Side-chain replacements in a nanobody against a DUF2171 domain

A histidine on one strand of the target, a DUF2171 domain-containing protein from Alphaproteobacteria, marked the site studied here. It followed an aspartate, a glycine and a valine, offering a binder an acid, a small hydrophobic surface and a polar ring in quick succession. All structures and binding effects described below were model predictions, and experiments might show otherwise.

Target sequence: MADHDHSAIKEHMHVIGADGVHIGTVYHLDGERIKLTRADSGDGRHHYLPAGLVASVDGDTVRLSANAANAVDLFEE

Starting nanobody sequence: QVQLQESGGGLVQAGGSLKLSCTASGLTSSIDALGWFRQIARKKREFVASIDFNYGYLNYLDSVKGRFIISRDDAKNTLYLQMNSLKPEDTAVYYCAAIEVIRSGGGIRVEQYWGQGTQVTVSS

Backbone model:
């Protein structure tokens, strides 16, 4: 899957699936991974998504190339 | 039970505008978002726009941002999609959706409730 420019990914951005479903909120970009906040994780943990899943970055939103349920299955530690 | 009914589709020339409506009933407090999807002939249904109730933000497919405006009238339980500067590529059946997101552990399960769709045809 094609990446967009990762430098546009900033703290507090909303992360959504390709289906528009909220997944989490950016805590910080860690190289090739996006670390999500604990607050809206559902389990109180930071989760990581591979930056390769990013389809677009626009304003305060990071949209992934996978639907939310599938993207969550790809969470990394 | 969630019921959704779209209206407002039709034939319009390129550059024109349409406003779609979706009347929703049976929405429970478990519904997390309302949105629009479209199915272009021979393709999978694709996300167009949504309103997230929990986080209060609007989302748009990149190719429609700046041209389409999603809005809601809570008193009427009606979702709208104002479509401006329409292109032949926007020709599709447009579906209203109610979205329930169930978070459990570190996982997400998504339940989607659909209307019947309304045809939008944009002629060149």
């Amino acid at each position: 899957m094609a990446d967009h420019d990762h430098s546009a990914i900033k703290e507090h951005m909303h992360v959504i699936g390709a289906d528009g479903v909220h997944i989490g909120t950016v805590y910080h970009l860690d190289g090739e991974r996006i670390k999500l906040t604990r607050a809206d994780s559902g389990d109180g943990r930071h989760h990581y998504l591979p930056a390769g899943l990013v389809a677009s970055v626009d304003g305060d939103t990071v949209r992934l190339s996978a639907n939310a349920a599938n993207a969550v299955d790809l969470f990394e530690e | 039970q969630v019921q959704l009914q779209e209206s407002g589709g039709g034939l319009v020339q390129a550059g024109g505008s349409l406003k779609l409506s979706c009347t929703a009933s049976g929405l429970t407090s478990s519904i997390d978002a309302l949105g629009w999807f479209r199915q272009i002939a021979r393709k999978k249904r694709e996300f167009v726009a949504s309103i997230d109730f929990n986080y209060g933000y609007l989302n748009y497919l990149d190719s429609v941002k700046g041209r389409f405006i999603i809005s809601r009238d809570d008193a009427k339980n009606t979702l709208y999609l104002q479509m401006n500067s329409l292109k032949p590529e926007d020709t599709a059946v447009y579906y209203c959706a109610a979205i329930e997101v169930i978070r459990s552990g570190g996982g997400i399960r998504v339940e989607q409730y659909w209307g019947q769709g309304t045809q939008v045809t944009v002629s060149s």

Numbering runs sequentially along each chain and follows no antibody scheme. In the starting model, the nanobody's framework Phe47 lay against target Asp19, and Tyr55 of CDR2 against target His22. In CDR3, Ile99 covered target Val21, Arg103 hydrogen-bonded to the backbone of target Asp40, and Ile108 rested on target Ile23 and Val72. Each variant carried one replacement in the nanobody and was compared with the parent, meaning the best design up to that point.

1. Ile108 to Glu, placed in CDR3 of the parent, was predicted to shift binding unfavorably. The isoleucine had lain against target Ile23 and Val72, whereas the variant could not be positioned with confidence. A carboxylate is costly to shield from water and probably suited these nonpolar neighbors poorly.

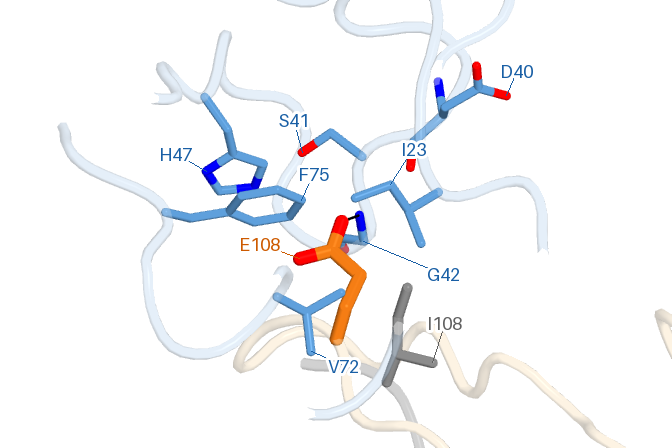
Ile108 to Glu near target Ile23, Val72 and Phe75, with the old side chain in gray, the new in orange and target residues in blue. These views use one predicted model apiece and draw its polar contacts as dashes; the text counts only contacts that most of the models share.

2. For Ser50 to Tyr, in CDR2, the predicted change in binding was a large decrease. The serine had only grazed target Gly20, and no reliable binding mode emerged with tyrosine. A small residue close to the target's backbone may have occupied a space too narrow for an aromatic ring.

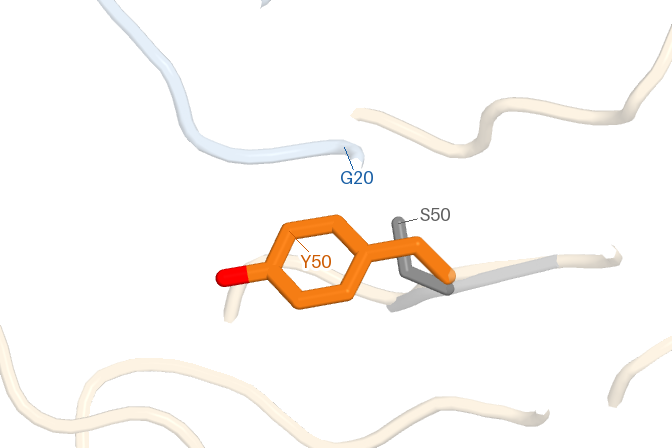
Ser50 to Tyr beside target Gly20, with the variant overlaid on the parent's pose.

3. The Gly107 to Val variant was built from the parent and modelled as the weaker binder. Neither residue at this CDR3 position made a lasting contact with the target, so the interface offered no explanation. Glycine permits backbone angles that a branched residue disfavors, and the loop may have benefited from that freedom.

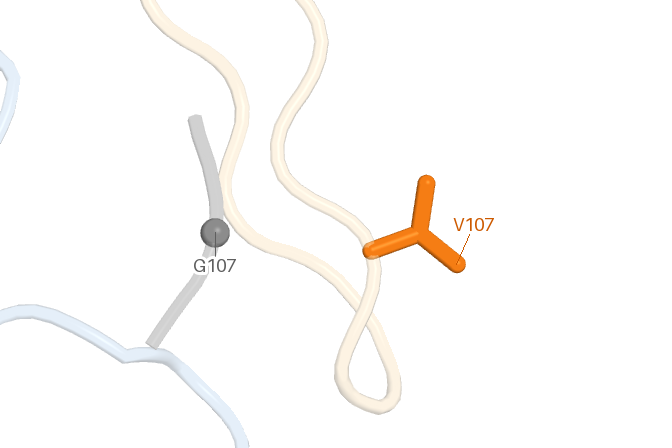
Gly107 to Val, with the parent overlaid on the variant's pose and no target residue near enough to be drawn.

4. Arg103 to Tyr moved predicted binding in the unfavorable direction. The hydrogen bond from this CDR3 position switched from the backbone of target Asp40 to that of Ile23. Nanobody Val101 also reached target Ile23, and Ile108 gained target His47 and Phe75. These additions evidently did not compensate for the arginine, whose charge may have suited the acidic loop around Asp40.

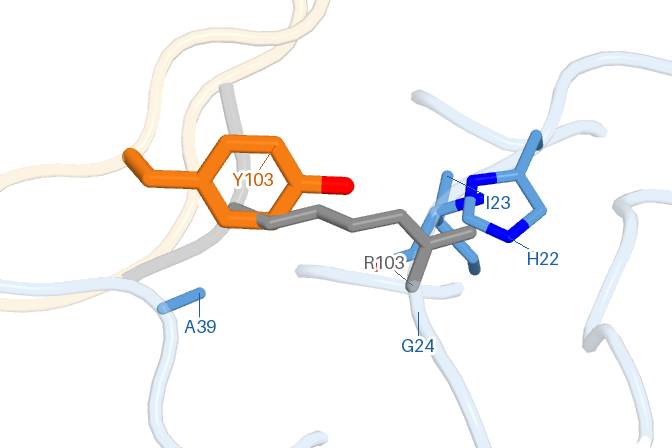
Arg103 to Tyr near target His22, Ile23, Gly24 and Ala39, with the parent overlaid on the variant's pose.

5. With Ile99 to Asp, the computed effect on binding was a steep decline. The CDR3 isoleucine had covered target Val21, but the variant's placement was uncertain. Aspartate presumably removed a hydrophobic pairing while bringing a negative charge toward target Asp19.

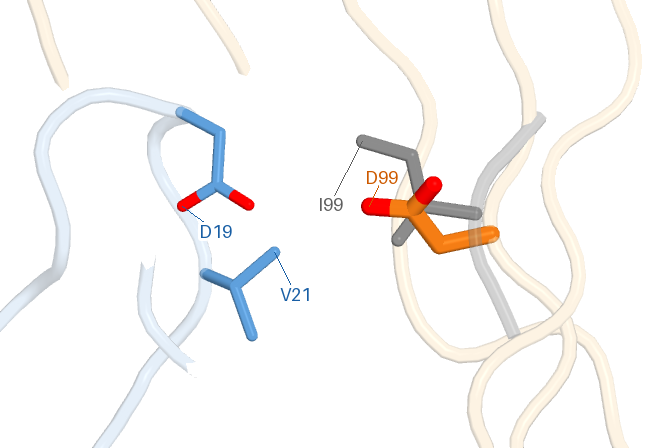
Ile99 to Asp near target Asp19 and Val21, with the variant overlaid on the parent's pose.

6. Ile108 to Ala gave a variant expected to bind far more weakly than the parent. No dependable arrangement replaced the one in which isoleucine met target Ile23 and Val72. Since alanine adds no charge, the result suggested that the loss of nonpolar bulk, common to both replacements here, was itself costly.

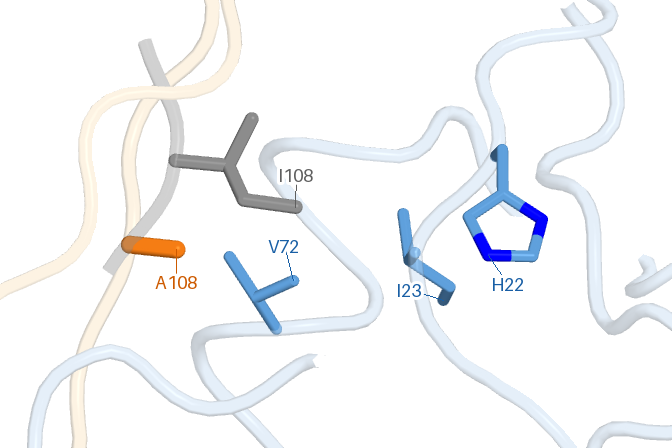
Ile108 to Ala near target His22, Ile23 and Val72.

7. Asn59 to Ser, introduced into CDR2, shifted predicted binding favorably. The asparagine had brushed target Ile16 and Gly20, and the serine lay just as lightly against Asp19, Gly20 and Arg63. Nanobody Ile108 additionally met target Phe75. The shorter side chain may have eased the approach, although these faint contacts did not establish a cause. This variant became the parent.

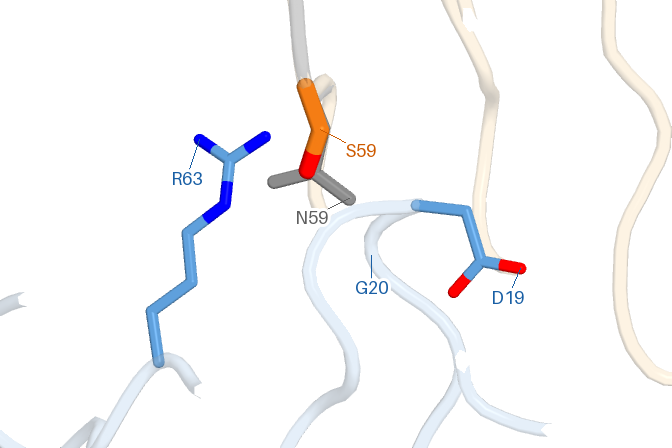
Asn59 to Ser near target Asp19, Gly20 and Arg63, with the preceding design overlaid on the variant's pose.

8. For Asp52 to Asn, also in CDR2, the modelled change in binding was an increase. Aspartate had scarcely reached target Gly20 and His22, whereas asparagine hydrogen-bonded to the Gly20 backbone. An amide can donate a hydrogen to a backbone carbonyl, which a charged carboxylate cannot, and this plausibly explained the gain. Nanobody Asp32 now lay against target Val21 and bonded to the His22 backbone, while Ile108 left target Ile23 and Phe75 for Ser41. The replacement was carried forward alongside Ser59.

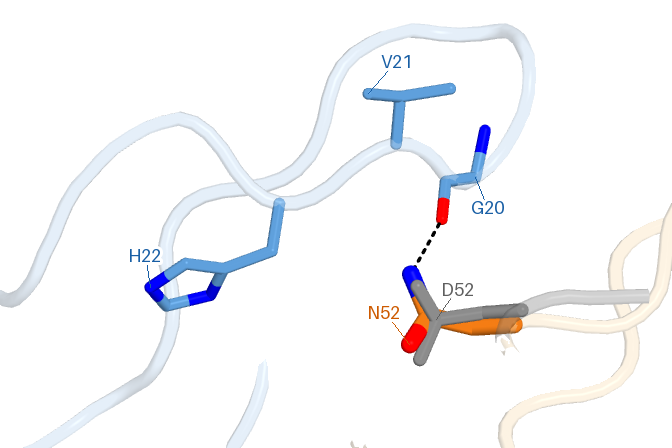
Asp52 to Asn beside target Gly20, Val21 and His22.

9. The Ser50 to Leu variant, built from this new parent, was predicted to be much the weaker binder. Serine had by now formed a hydrogen bond to the backbone of target Asp19, which leucine exchanged for contact with Val21. Nanobody Ser59 gained a bond to target Arg63, but Asp32 lost its hold on target Val21 and His22, and Tyr57 left target Thr61. Like tyrosine, leucine was probably too large to let the surrounding residues settle.

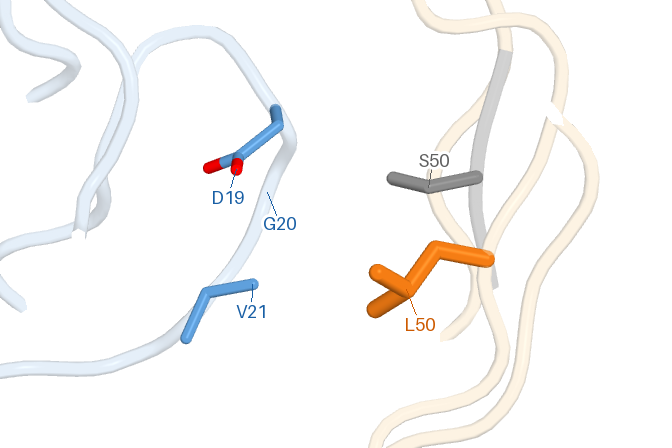
Ser50 to Leu beside target Asp19, Gly20 and Val21.

10. Tyr55 to Phe left predicted binding about where it was. Both rings lay against target His14 and His22, and nanobody Ile108 regained target Phe75. The tyrosine hydroxyl therefore appeared to contribute little at this CDR2 position. The parent kept its tyrosine.

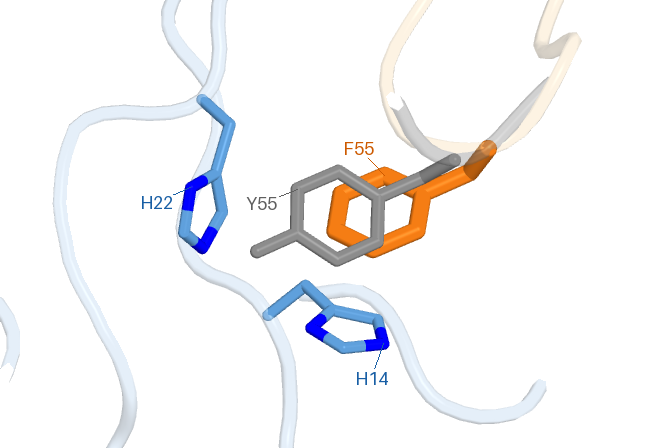
Tyr55 to Phe against target His14 and His22.

11. For Arg103 to Glu, the computed result was a large fall in binding. Arginine had bonded to the backbone of target Asp40 and lain along Asp40 and Gly42. Glutamate instead formed a salt bridge with target Arg38, while nanobody Ile108 moved from target Ser41 to Arg38 and Phare75. The new ion pair was apparently a poor exchange, perhaps because a negative charge was unwelcome near the loop bearing target Asp40 and Asp43.

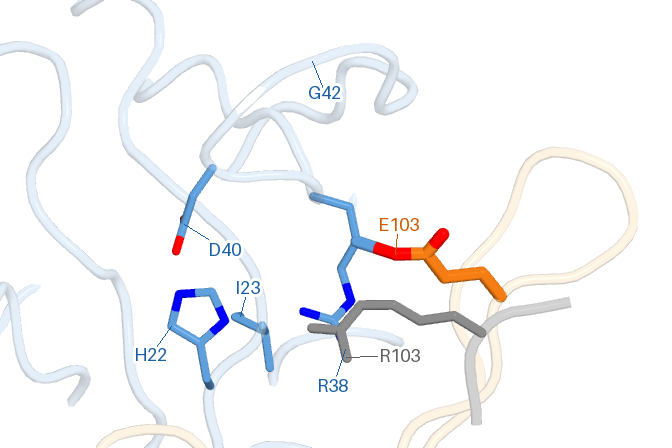
Arg103 to Glu near target Arg38, Asp40 and Gly42.

12. The Asp32 to Arg variant was modelled as a far weaker binder than the parent. This CDR1 aspartate had touched target Val21 and hydrogen-bonded to the His22 backbone, whereas the arginine variant had no trustworthy placement. A short carboxylate can accept a hydrogen bond from a backbone NH, a role that a long, positive side chain was unlikely to fill.

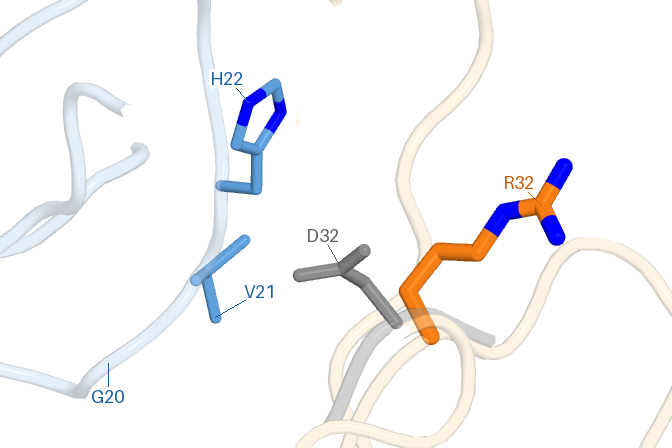
Asp32 to Arg near target Gly20, Val21 and His22.

13. Asn52 to Lys shifted predicted binding sharply for the worse. Asparagine had bonded to the backbone of target Gly20, and with lysine the complex could not be modelled confidently. Lysine can also donate hydrogen bonds, but its length and charge probably fitted badly. Of the three residues examined here, the compact, neutral amide fared best.

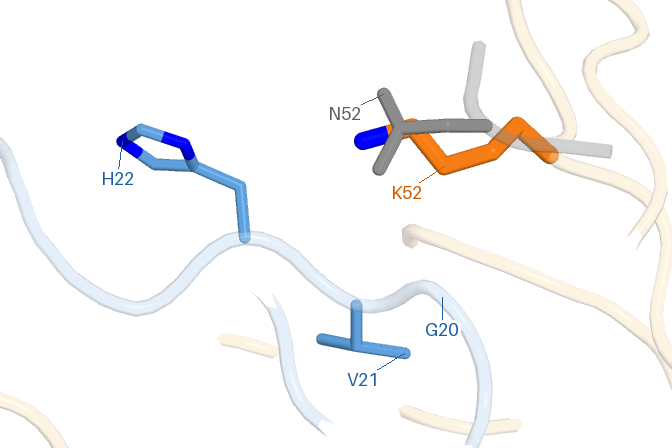
Asn52 to Lys near target Gly20, Val21 and His22.

14. With Arg103 to Gln, the expected change in binding was a decrease. Glutamine preserved the bond to the backbone of target Asp40 and the contacts with Asp40 and Gly42, and nanobody Tyr57 even added a bond to target Thr61. Lost contacts thus did not account for the result. Positive charge seemed the likelier factor, since both neutral replacements ranked below arginine and the acidic one far below.

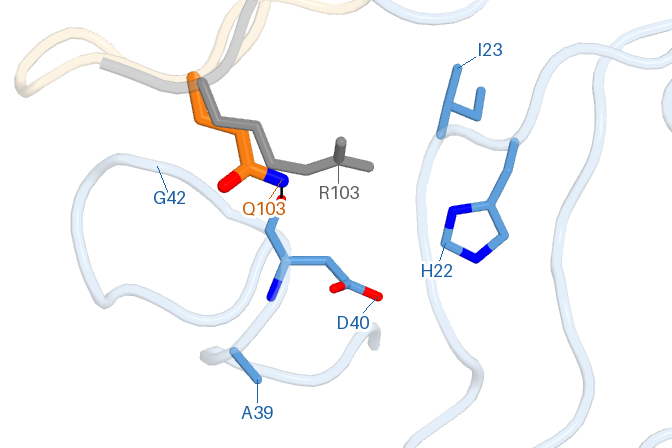
Arg103 to Gln near target Ala39, Asp40 and Gly42.

15. The Gly107 to Tyr variant was predicted to be the weaker binder. In this parent the glycine skimmed target Ser41, Gly42 and Asp43, but tyrosine found no stable partner. Nanobody Arg103 lost target Gly42, and Ile108 traded target Ser41 for Phe75. As with valine, adding a side chain may have disturbed CDR3 without offering anything in return.

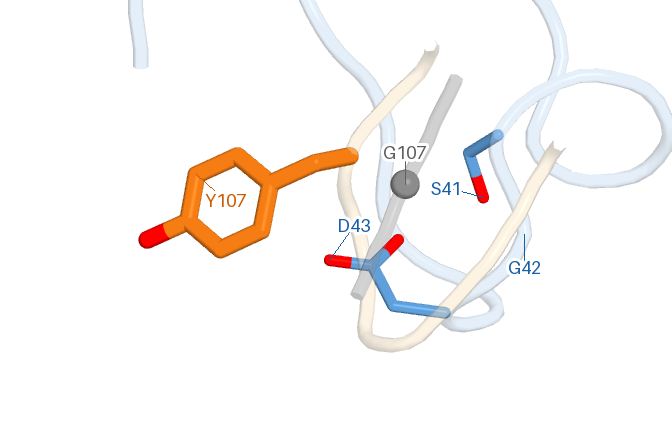
Gly107 to Tyr near target Ser41, Gly42 and Asp43.

16. Phe53 to Leu, placed in CDR2, shifted modelled binding favorably. Neither side chain touched the target consistently, and no contacts were gained or lost elsewhere, so the improvement remained unexplained. An indirect effect on loop shape was possible. Leu53 joined Asn52 and Ser59 in the parent.

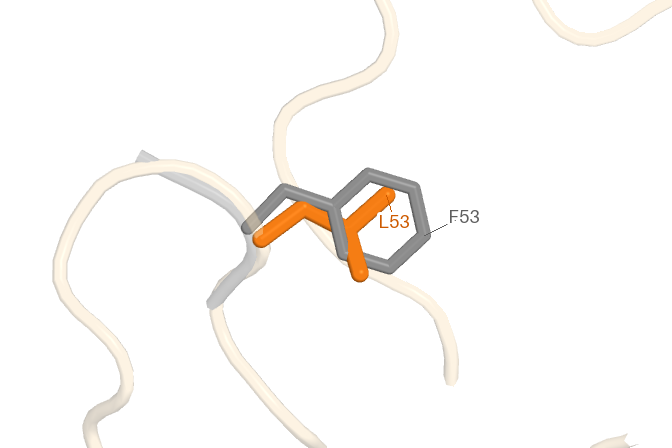
Phe53 to Leu, with no target residue near enough to be drawn.

17. For Tyr55 to Gln, the predicted change in binding was a reduction. The ring had rested on target His14 and His22, whereas glutamine only just reached His14, and nanobody Tyr57 lost contact with target Thr61. Together with the tolerance of phenylalanine, this suggested that the two histidines were best met by a broad aromatic face.

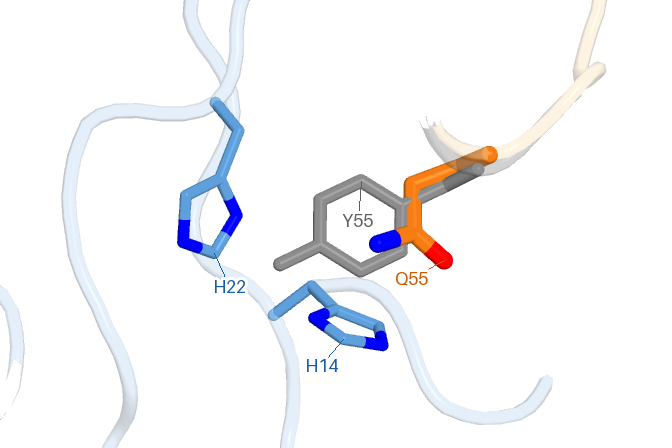
Tyr55 to Gln near target His14 and His22.

18. Asp32 to Lys produced a variant computed to bind much more weakly. The aspartate had engaged target Val21 and the His22 backbone, and lysine, like arginine, left the binding mode unresolved. Both replacements added length, reversed the charge and removed a hydrogen-bond acceptor, so these possible causes could not be separated.

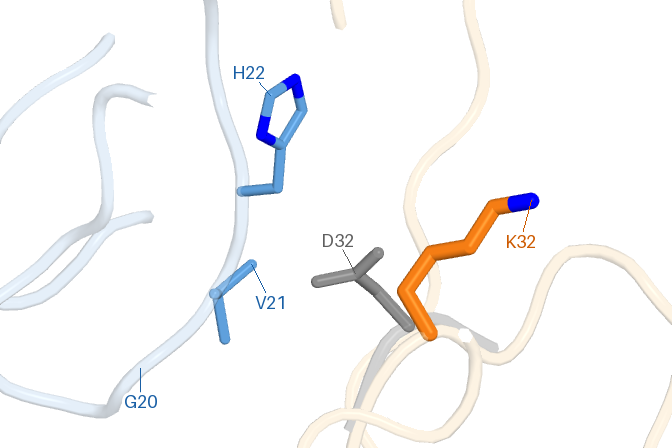
Asp32 to Lys near target Gly20, Val21 and His22, with the variant overlaid on the parent's pose.

19. Gly107 to Arg left predicted binding essentially unchanged. In place of glycine's light contact with target Ser41, Gly42 and Asp43, arginine formed a salt bridge with target Glu77. Nanobody Tyr57 gained target Ile16 but lost its bond to target Asp60, and Ile108 left target Ser41. The ion pair may have offset a cost that valine and tyrosine could not. The parent retained glycine.

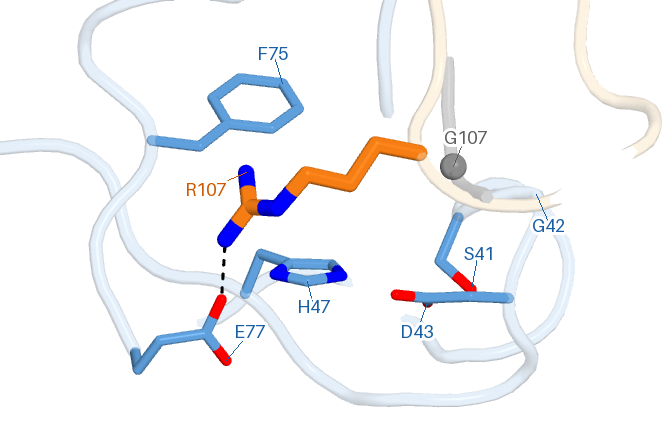
Gly107 to Arg near target Ser41, Gly42, Asp43 and Glu77.

The best design overall was variant 16, which combined Asp52 to Asn, Phe53 to Leu and Asn59 to Ser, all in CDR2. It was predicted to bind far better than the starting nanobody, and its interface was modelled with confidence.

Final nanobody sequence: QVQLQESGGGLVQAGGSLKLSCTASGLTSSIDALGWFRQIARKKREFVASINLNYGYLSYLDSVKGRFIISRDDAKNTLYLQMNSLKPEDTAVYYCAAIEVIRSGGGIRVEQYWGQGTQVTVSS

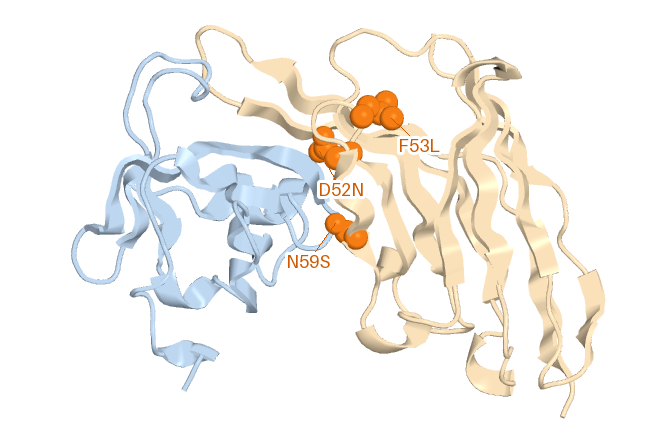
The final complex, with the target in pale blue, the nanobody in pale orange and side chains that differ from the start as orange spheres.

Taken together, the predictions favored short polar side chains along the target's backbone from Asp19 to His22: nanobody Ser50 for Asp19, Asn52 for Gly20 and Asp32 for His22. Around these, they favored hydrophobic Ile99 over target Val21 and an aromatic ring at position 55 against target His14 and His22. In CDR3, the preferences were for positive Arg103 beside the target's Asp40 loop, isoleucine at 108 and glycine at 107, where arginine was also tolerated. Ser59 and Leu53 were favored for less evident reasons.

Further contacts in the final model went untested. Nanobody Phe47 lay on target Ala18 and Asp19, Tyr57 on target His14, Thr61 and Asp60, and Val110 on the target helix at Ala68, Ala69 and Val72. The backbone of nanobody Tyr60 bonded to target Arg63, which also sat near the like charge of nanobody Lys65.

The predictions weighed against bulk at nanobody position 50, long basic residues at 32 and 52, acids at 99, 103 and 108, and truncation at 108. A new contact, even a salt bridge, was not enough by itself, and the favored design was one that met the target's backbone closely while keeping the neighboring nonpolar contacts in place.